Q: How can a small protein grip a site that mixes exposed strand backbone, greasy patches and charged side chains?

A: It has to cover the nonpolar surface while replacing the water it strips from polar groups. Here the target is a HutD/Ves family protein from Gluconobacter wancherniae, and the binder has 89 residues. All structures and binding effects are computed, not measured.

Q: The target sequence is MSATIGPLEDFPAQPWRNNRGMTREIAVRSSSTGLLWRISLAQIDQDGPFSSFPGLTRHLALASSGTIVLENMEHRTVSVLSSLGDTVCFSGNDDIEGRCQGEKVRAFNLIARADVSAELVAYHQITHFAKSEAIFLLPVHGDWKLSISPTILRSGMVAQLLGHSTEITITPLSEAAVLIAAVIP

The binder starts as MDFSDEDASIYYLQFTREGLVLILAPGDEFIILFPNRDSPDFEERKEQVLEEISEFVDSYLIELTEEQKEFFKDYLKNYFEKYINGDLQ

Backbone model:
């Protein structure tokens, strides 16, 4: 298994067409028939719509302080993410409006075909991951230890664990630590 | 869907400051350099990327049928266009 740990700055920030935010693409898995899954980190500077991803499921986690309100215009529902690591899951076909509550926010995104067994979950304690095709670890508060590397995972970094792996353990190094994991089994 | 057994046509894409890396297997990767947005020749390099995508698919993904190659070229070019235009939000 290959592990890569590095700063988020290694992934270029691409401004959105409307200039209301930017996205760092972290990883994309594709087949000859299209997109399988995508991992990205968004900075949302102003209220605005999210892009459509037809036929896919979108998972989103709050990766910064602040609050983001997601209005699903299709189903007329509202999701409020106000705690670090709060997550929501919705169809990529849905018409979503994102609203910032007075400050810029970051969101960790996992977008996948429905038949890809993918999860986006925030962790606060020692956690063990079984063998997986891919694991992406985003520490968003506090420092974390990763069992297969001497490198301390700190805010501003992302770890990419690709291919067949042995069991992986993450361990918080402070009481209030938060880490968001995207897991493709 | 299980990633392990039926993924012969599956490619891992990694975005870097210098471009897109397509990983076909351990130790087998191809790099397509994306243009720097601030470069004065940005538009010319965008066109070069589209040509490189076509060349890569046609020349290196020999296991794909001609129909699959045409679909995958269109997919990659569309993804690149959305990326460079800021349409992946």

How do they meet?

A: The binder's first strand pairs with target Val28 and Ser30, its third helix lies alongside, and its tail reaches target Trp16 and Ser51. Mutations are always in the binder, and each mutant is compared with the template, the best design so far.

Q: What do Met1Ile and Arg17Glu do?

A: They are predicted to impair binding. Position 1 makes no steady contact either way. Binder Arg17 hydrogen-bonds to the target's Glu9 backbone and rests against its Asp10, whereas glutamate only grazes them. Charge repulsion is a plausible cause.

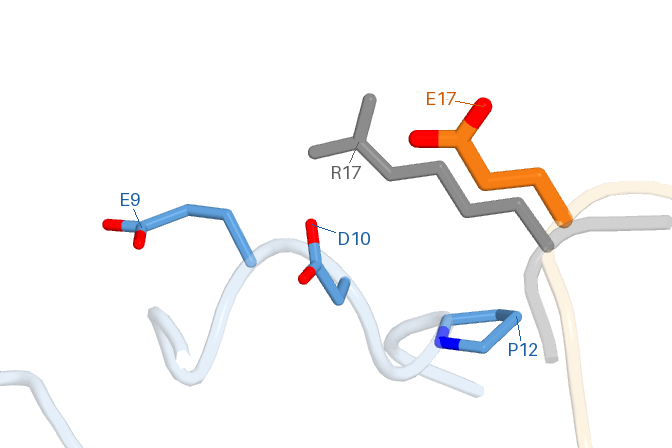
Arg17Glu near target Glu9, Asp10 and Pro12, with the old side chain gray, the new orange and target residues blue. Dashes in these pictures mark polar contacts in a single prediction; the text counts only contacts that most of the models share.

Q: And Leu13Thr with Leu88Gln?

A: This mutant is expected to be a much weaker binder, and cannot be placed reliably. In the template, Leu13 pairs with and covers target Val28, while Leu88 touches target Phe53. Both mutations sacrifice nonpolar surface, so either could be responsible.

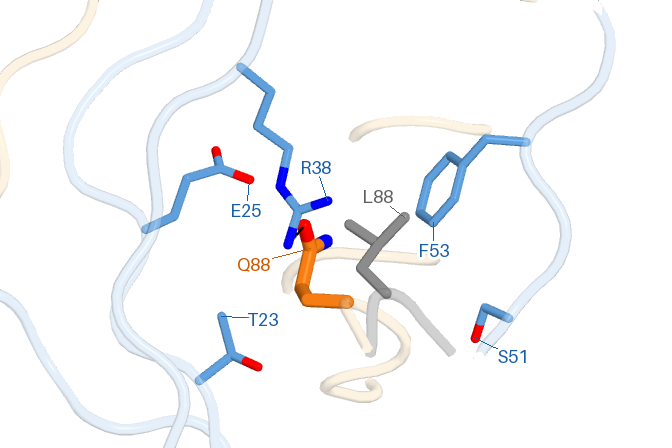
Leu88Gln near target Glu25, Arg38 and Phe53.

Q: Arg17Gln alone?

A: Predicted binding is about unchanged. Glutamine keeps the contact with target Asp10 but loses the hydrogen bond to target Glu9. That bond and the positive charge both seem dispensable.

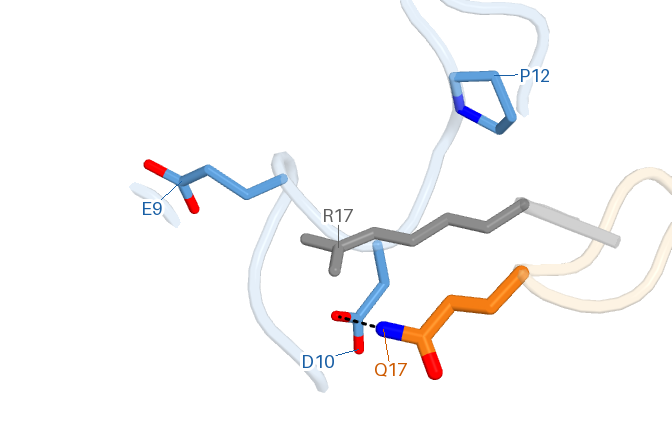
Arg17Gln beside target Glu9, Asp10 and Pro12.

Q: Met1Asp with Leu88Gln?

A: They are expected to hurt badly, leaving the pose uncertain. Since Met1 has no steady target contact, suspicion falls on losing leucine against the target's Phe53 ring, though the mutation is not isolated.

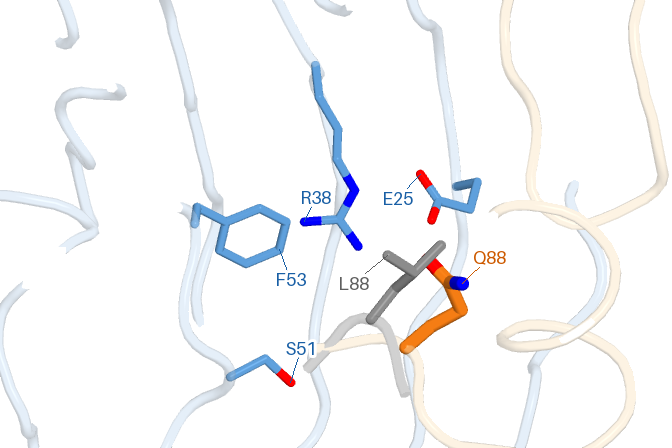
Leu88Gln overlaid on the earlier pose, near target Arg38 and Phe53.

Q: Ile10His with Phe15Leu?

A: A far weaker binder is expected, with no dependable placement. The template's Ile10 lies against target Arg29 and Leu36, and its Phe15 against target Glu25 and Val28. Either change could spoil the strand's fit.

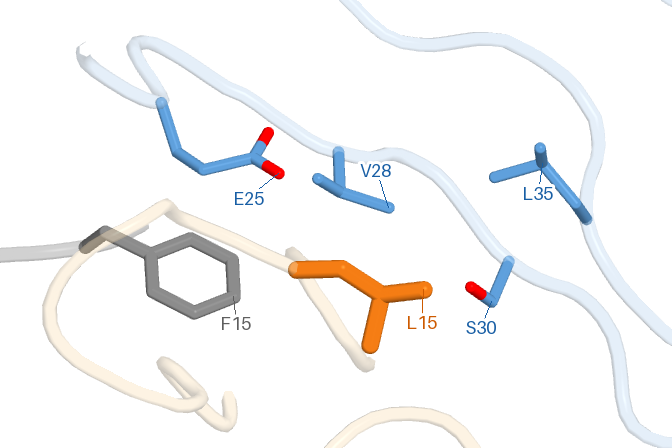
Phe15Leu overlaid on the earlier pose, near target Glu25 and Val28.

Q: Gln68Pro with Phe72Leu?

A: These are predicted to impair binding severely, and no trustworthy pose emerges. Binder Gln68 has no steady contact, but proline could distort the third helix. Leucine also removes the ring covering target Ser31 and Ser32.

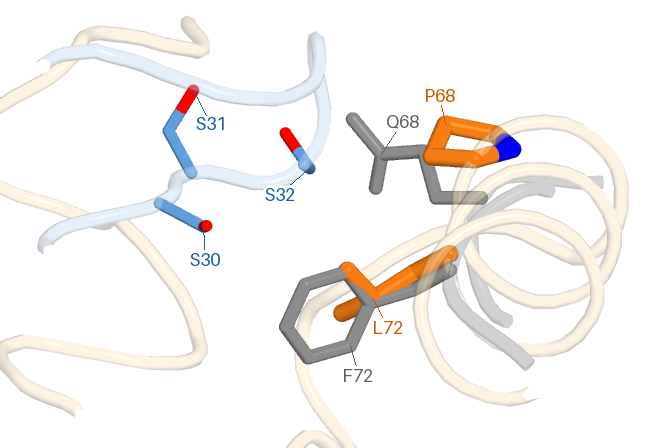
Gln68Pro and Phe72Leu near target Ser30, Ser31 and Ser32.

Q: Phe15Leu with Leu88Lys?

A: The pair is expected to hurt greatly, and the placement is unresolved. The ring over target Val28 disappears, while a positive charge arrives where Leu88's backbone bonds to target Arg38. Their effects cannot be separated.

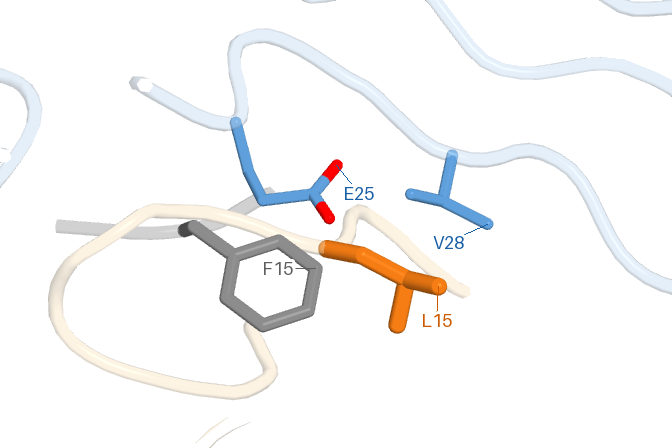
Phe15Leu overlaid on the earlier pose, beside target Glu25 and Val28.

Q: Asp87Ser with Gln89Gly?

A: This is expected to be a much weaker binder, without a reliable pose. Serine cannot keep Asp87's salt bridge to target Arg17. Glycine removes the side chain lying against target Trp16, and may loosen a tail whose backbone bonds to target Ser51 and Arg58.

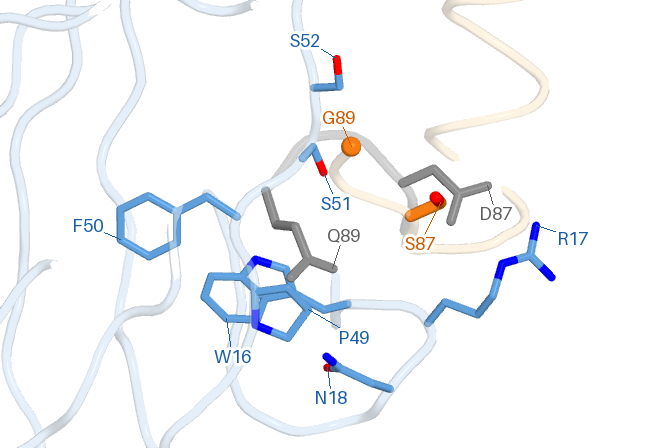
Asp87Ser and Gln89Gly overlaid on the earlier pose, near target Trp16, Arg17 and Ser51.

Q: Ile10Ser with Leu13His?

A: They are predicted to improve binding, and the mutant becomes the template. Serine gives up contact with target Leu36 but hydrogen-bonds to target Arg29. Histidine keeps leucine's contacts with target Val28 and adds a bond to target Ser30. Binder Gln14 also gains bonds to target Ile26 and Gln160. Better polar pairing may explain the gain.

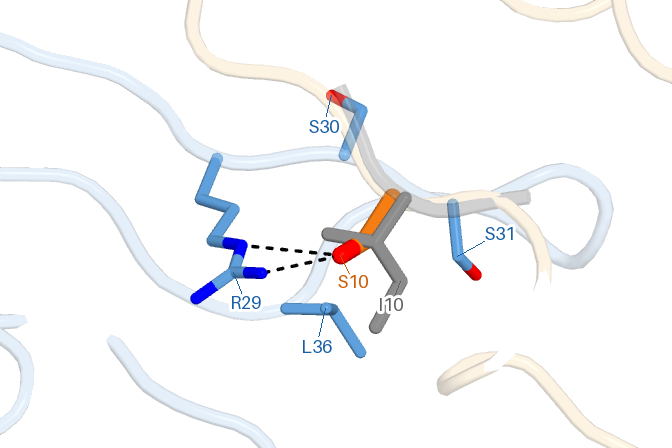
Ile10Ser among target Arg29, Ser30, Ser31 and Leu36.

Q: Tyr11Ile with Tyr75Phe?

A: A much stronger binder is expected, so both are carried forward. Position 11 keeps its backbone bond to target Ser30. Phenylalanine loses tyrosine's hydrogen bond to that serine but still covers target Ser30, Gly34 and Leu35. The contacts do not explain the gain; perhaps isoleucine steadies the strand, or the hydroxyl is costly to bury.

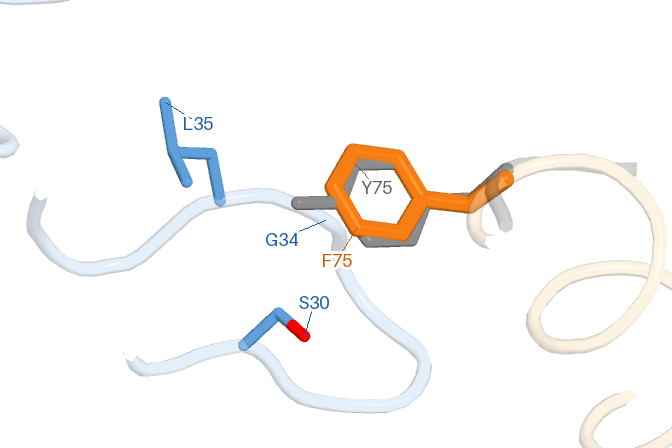
Tyr75Phe against target Ser30, Gly34 and Leu35.

Q: Ala8Pro?

A: It is predicted to impair binding sharply. Neither residue holds the target, but the pose shifts, and binder Ser10, Tyr12 and Gln14 lose contacts with target Ser31, Leu162 and Ile26, respectively. Proline may disturb the helix leading into the strand in this template.

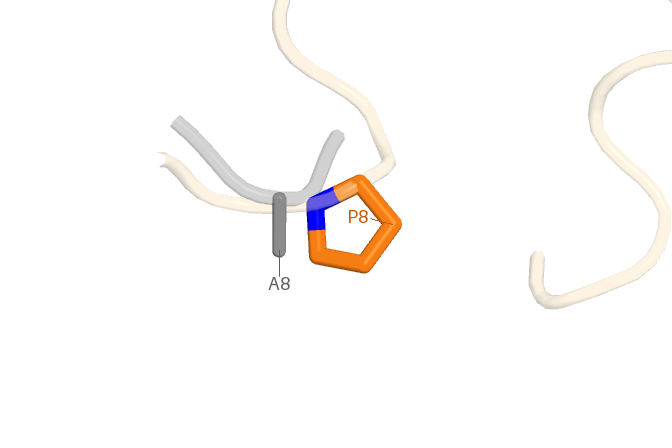
Ala8Pro, with no target residue close enough to draw.

Q: Leu33Lys?

A: This is expected to help, and joins the template. Neither side chain in this loop contacts the target steadily, so the effect is presumably indirect. Binder Thr16 gains contact with target Phe11, and binder Leu88 with target Thr23 and Glu25, while binder His13 loses its bond to target Ser30.

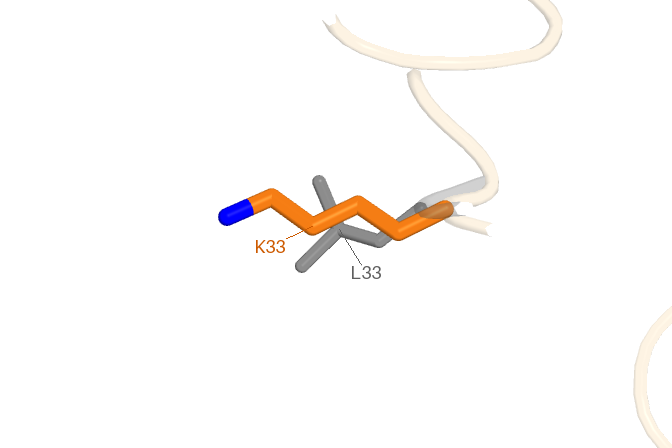
Leu33Lys, with no target residue close enough to draw.

Q: Ala8Pro with Gln89Asn?

A: Little change in binding is predicted, so the template stays. Asparagine retains contact with target Trp16 and Ser51 and adds target Phe50, while binder Glu6 and Asp7 lose salt bridges to target Arg113 and Arg29. Proline still makes no steady contact, and its cost apparently depends on the surrounding sequence.

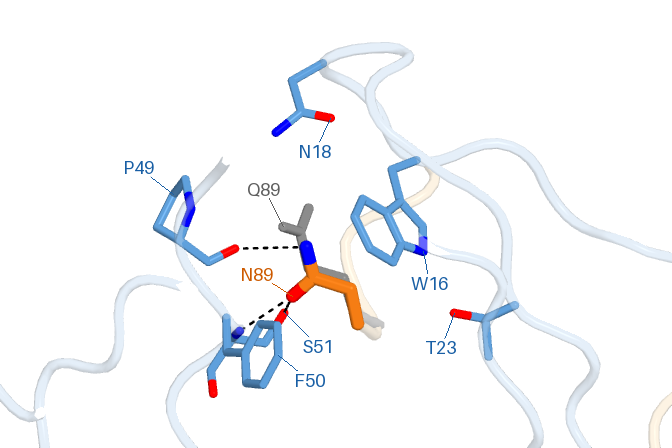
Gln89Asn near target Trp16, Phe50 and Ser51.

Q: Ser9Gly?

A: It is expected neither to help nor to hurt. Both residues merely skim the target around its Ser31. Binder Asp7 drops its salt bridge to target Arg29 and takes over target Thr33 and Arg113 from binder Glu6, suggesting interchangeable contacts.

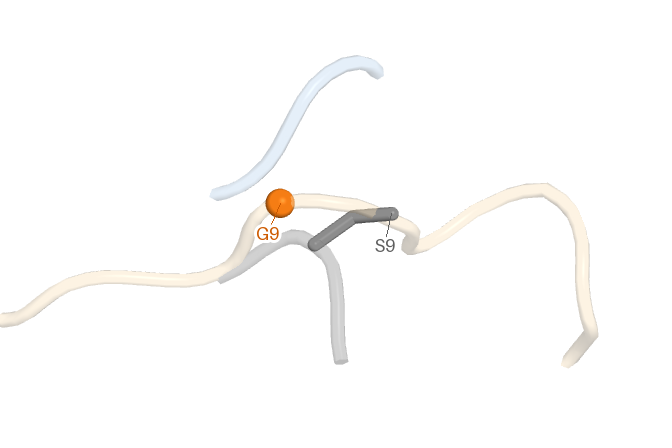
Ser9Gly, with no target residue close enough to draw.

Q: Ile11Leu with Leu76Ala?

A: The mutant is expected to be a weaker binder. Position 11 keeps its backbone bond to target Ser30, while position 76 loses a faint contact there. The first helix's salt bridges vanish, but other mutants tolerate that, so poorer packing within the binder may matter more.

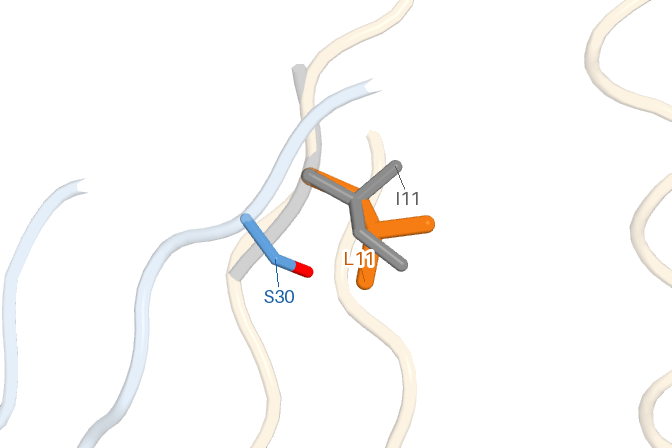
Ile11Leu beside target Ser30.

Q: Asp2Asn with Gln89Asn?

A: Binding is predicted to stay similar. Position 2 makes no steady contact, and Asn89 again preserves the tail's hold on target Trp16 and Ser51. Binder Glu6 and Asp7 trade their salt bridges for hydrogen bonds to target Ser32 and Ser31.

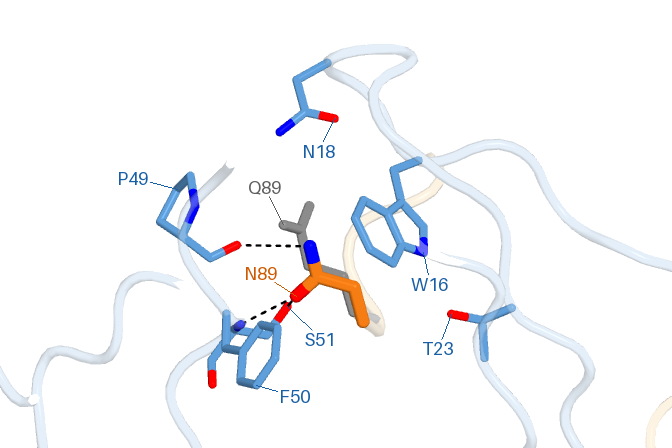
Gln89Asn beside target Trp16, Pro49 and Ser51.

Q: Asp2Asn with Ala8Pro?

A: No appreciable change is expected. Neither position engages the target steadily. Binder Glu6 loses target Thr33 and binder Asp7 loses target Arg29, at little apparent cost. Proline's tolerance here may reflect Lys33, though that is only an inference.

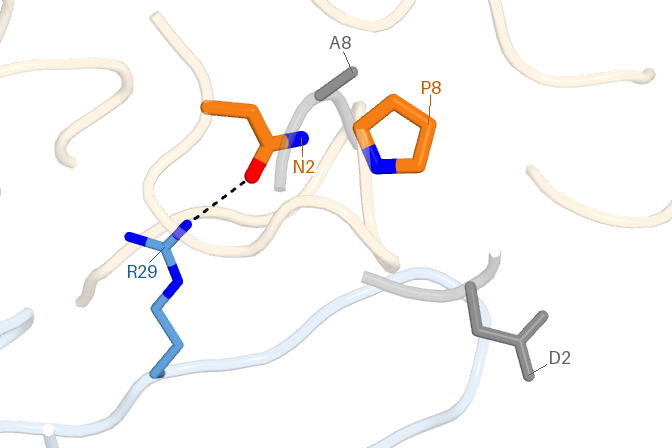
Asp2Asn and Ala8Pro, with target Arg29 shown.

Q: Which design is best overall?

A: The one carrying Ile10Ser, Tyr11Ile, Leu13His, Leu33Lys and Tyr75Phe. It is expected to be a much stronger binder than the start, with a confidently predicted interface.

Its sequence is MDFSDEDASSIYHQFTREGLVLILAPGDEFIIKFPNRDSPDFEERKEQVLEEISEFVDSYLIELTEEQKEFFKDFLKNYFEKYINGDLQ

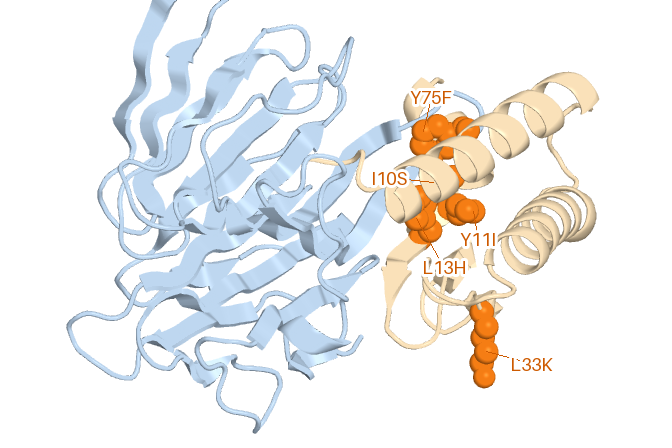
The final complex, target pale blue and binder pale orange, with side chains that differ from the start as orange spheres.

Q: What does this target want from a binder?

A: The predictions favor a strand whose positions 11 and 13 pair with target Ser30 and Val28. Serine at 10 with histidine at 13 suits it, as does isoleucine at 11 with phenylalanine at 75, over target Leu35. They also favor keeping aromatic rings at 15 and 72, and lysine at 33 away from the interface. In the tail they favor Asp87 facing target Arg17, leucine at 88, and an amide side chain at 89 against target Trp16.

They disfavor glutamate at 17 near the target's acids, polar replacements at 88, trimming the tail's side chains, shrinking Leu76 and proline in the third helix, although each of these comes from a paired change. Proline at 8 is risky, depending on the background.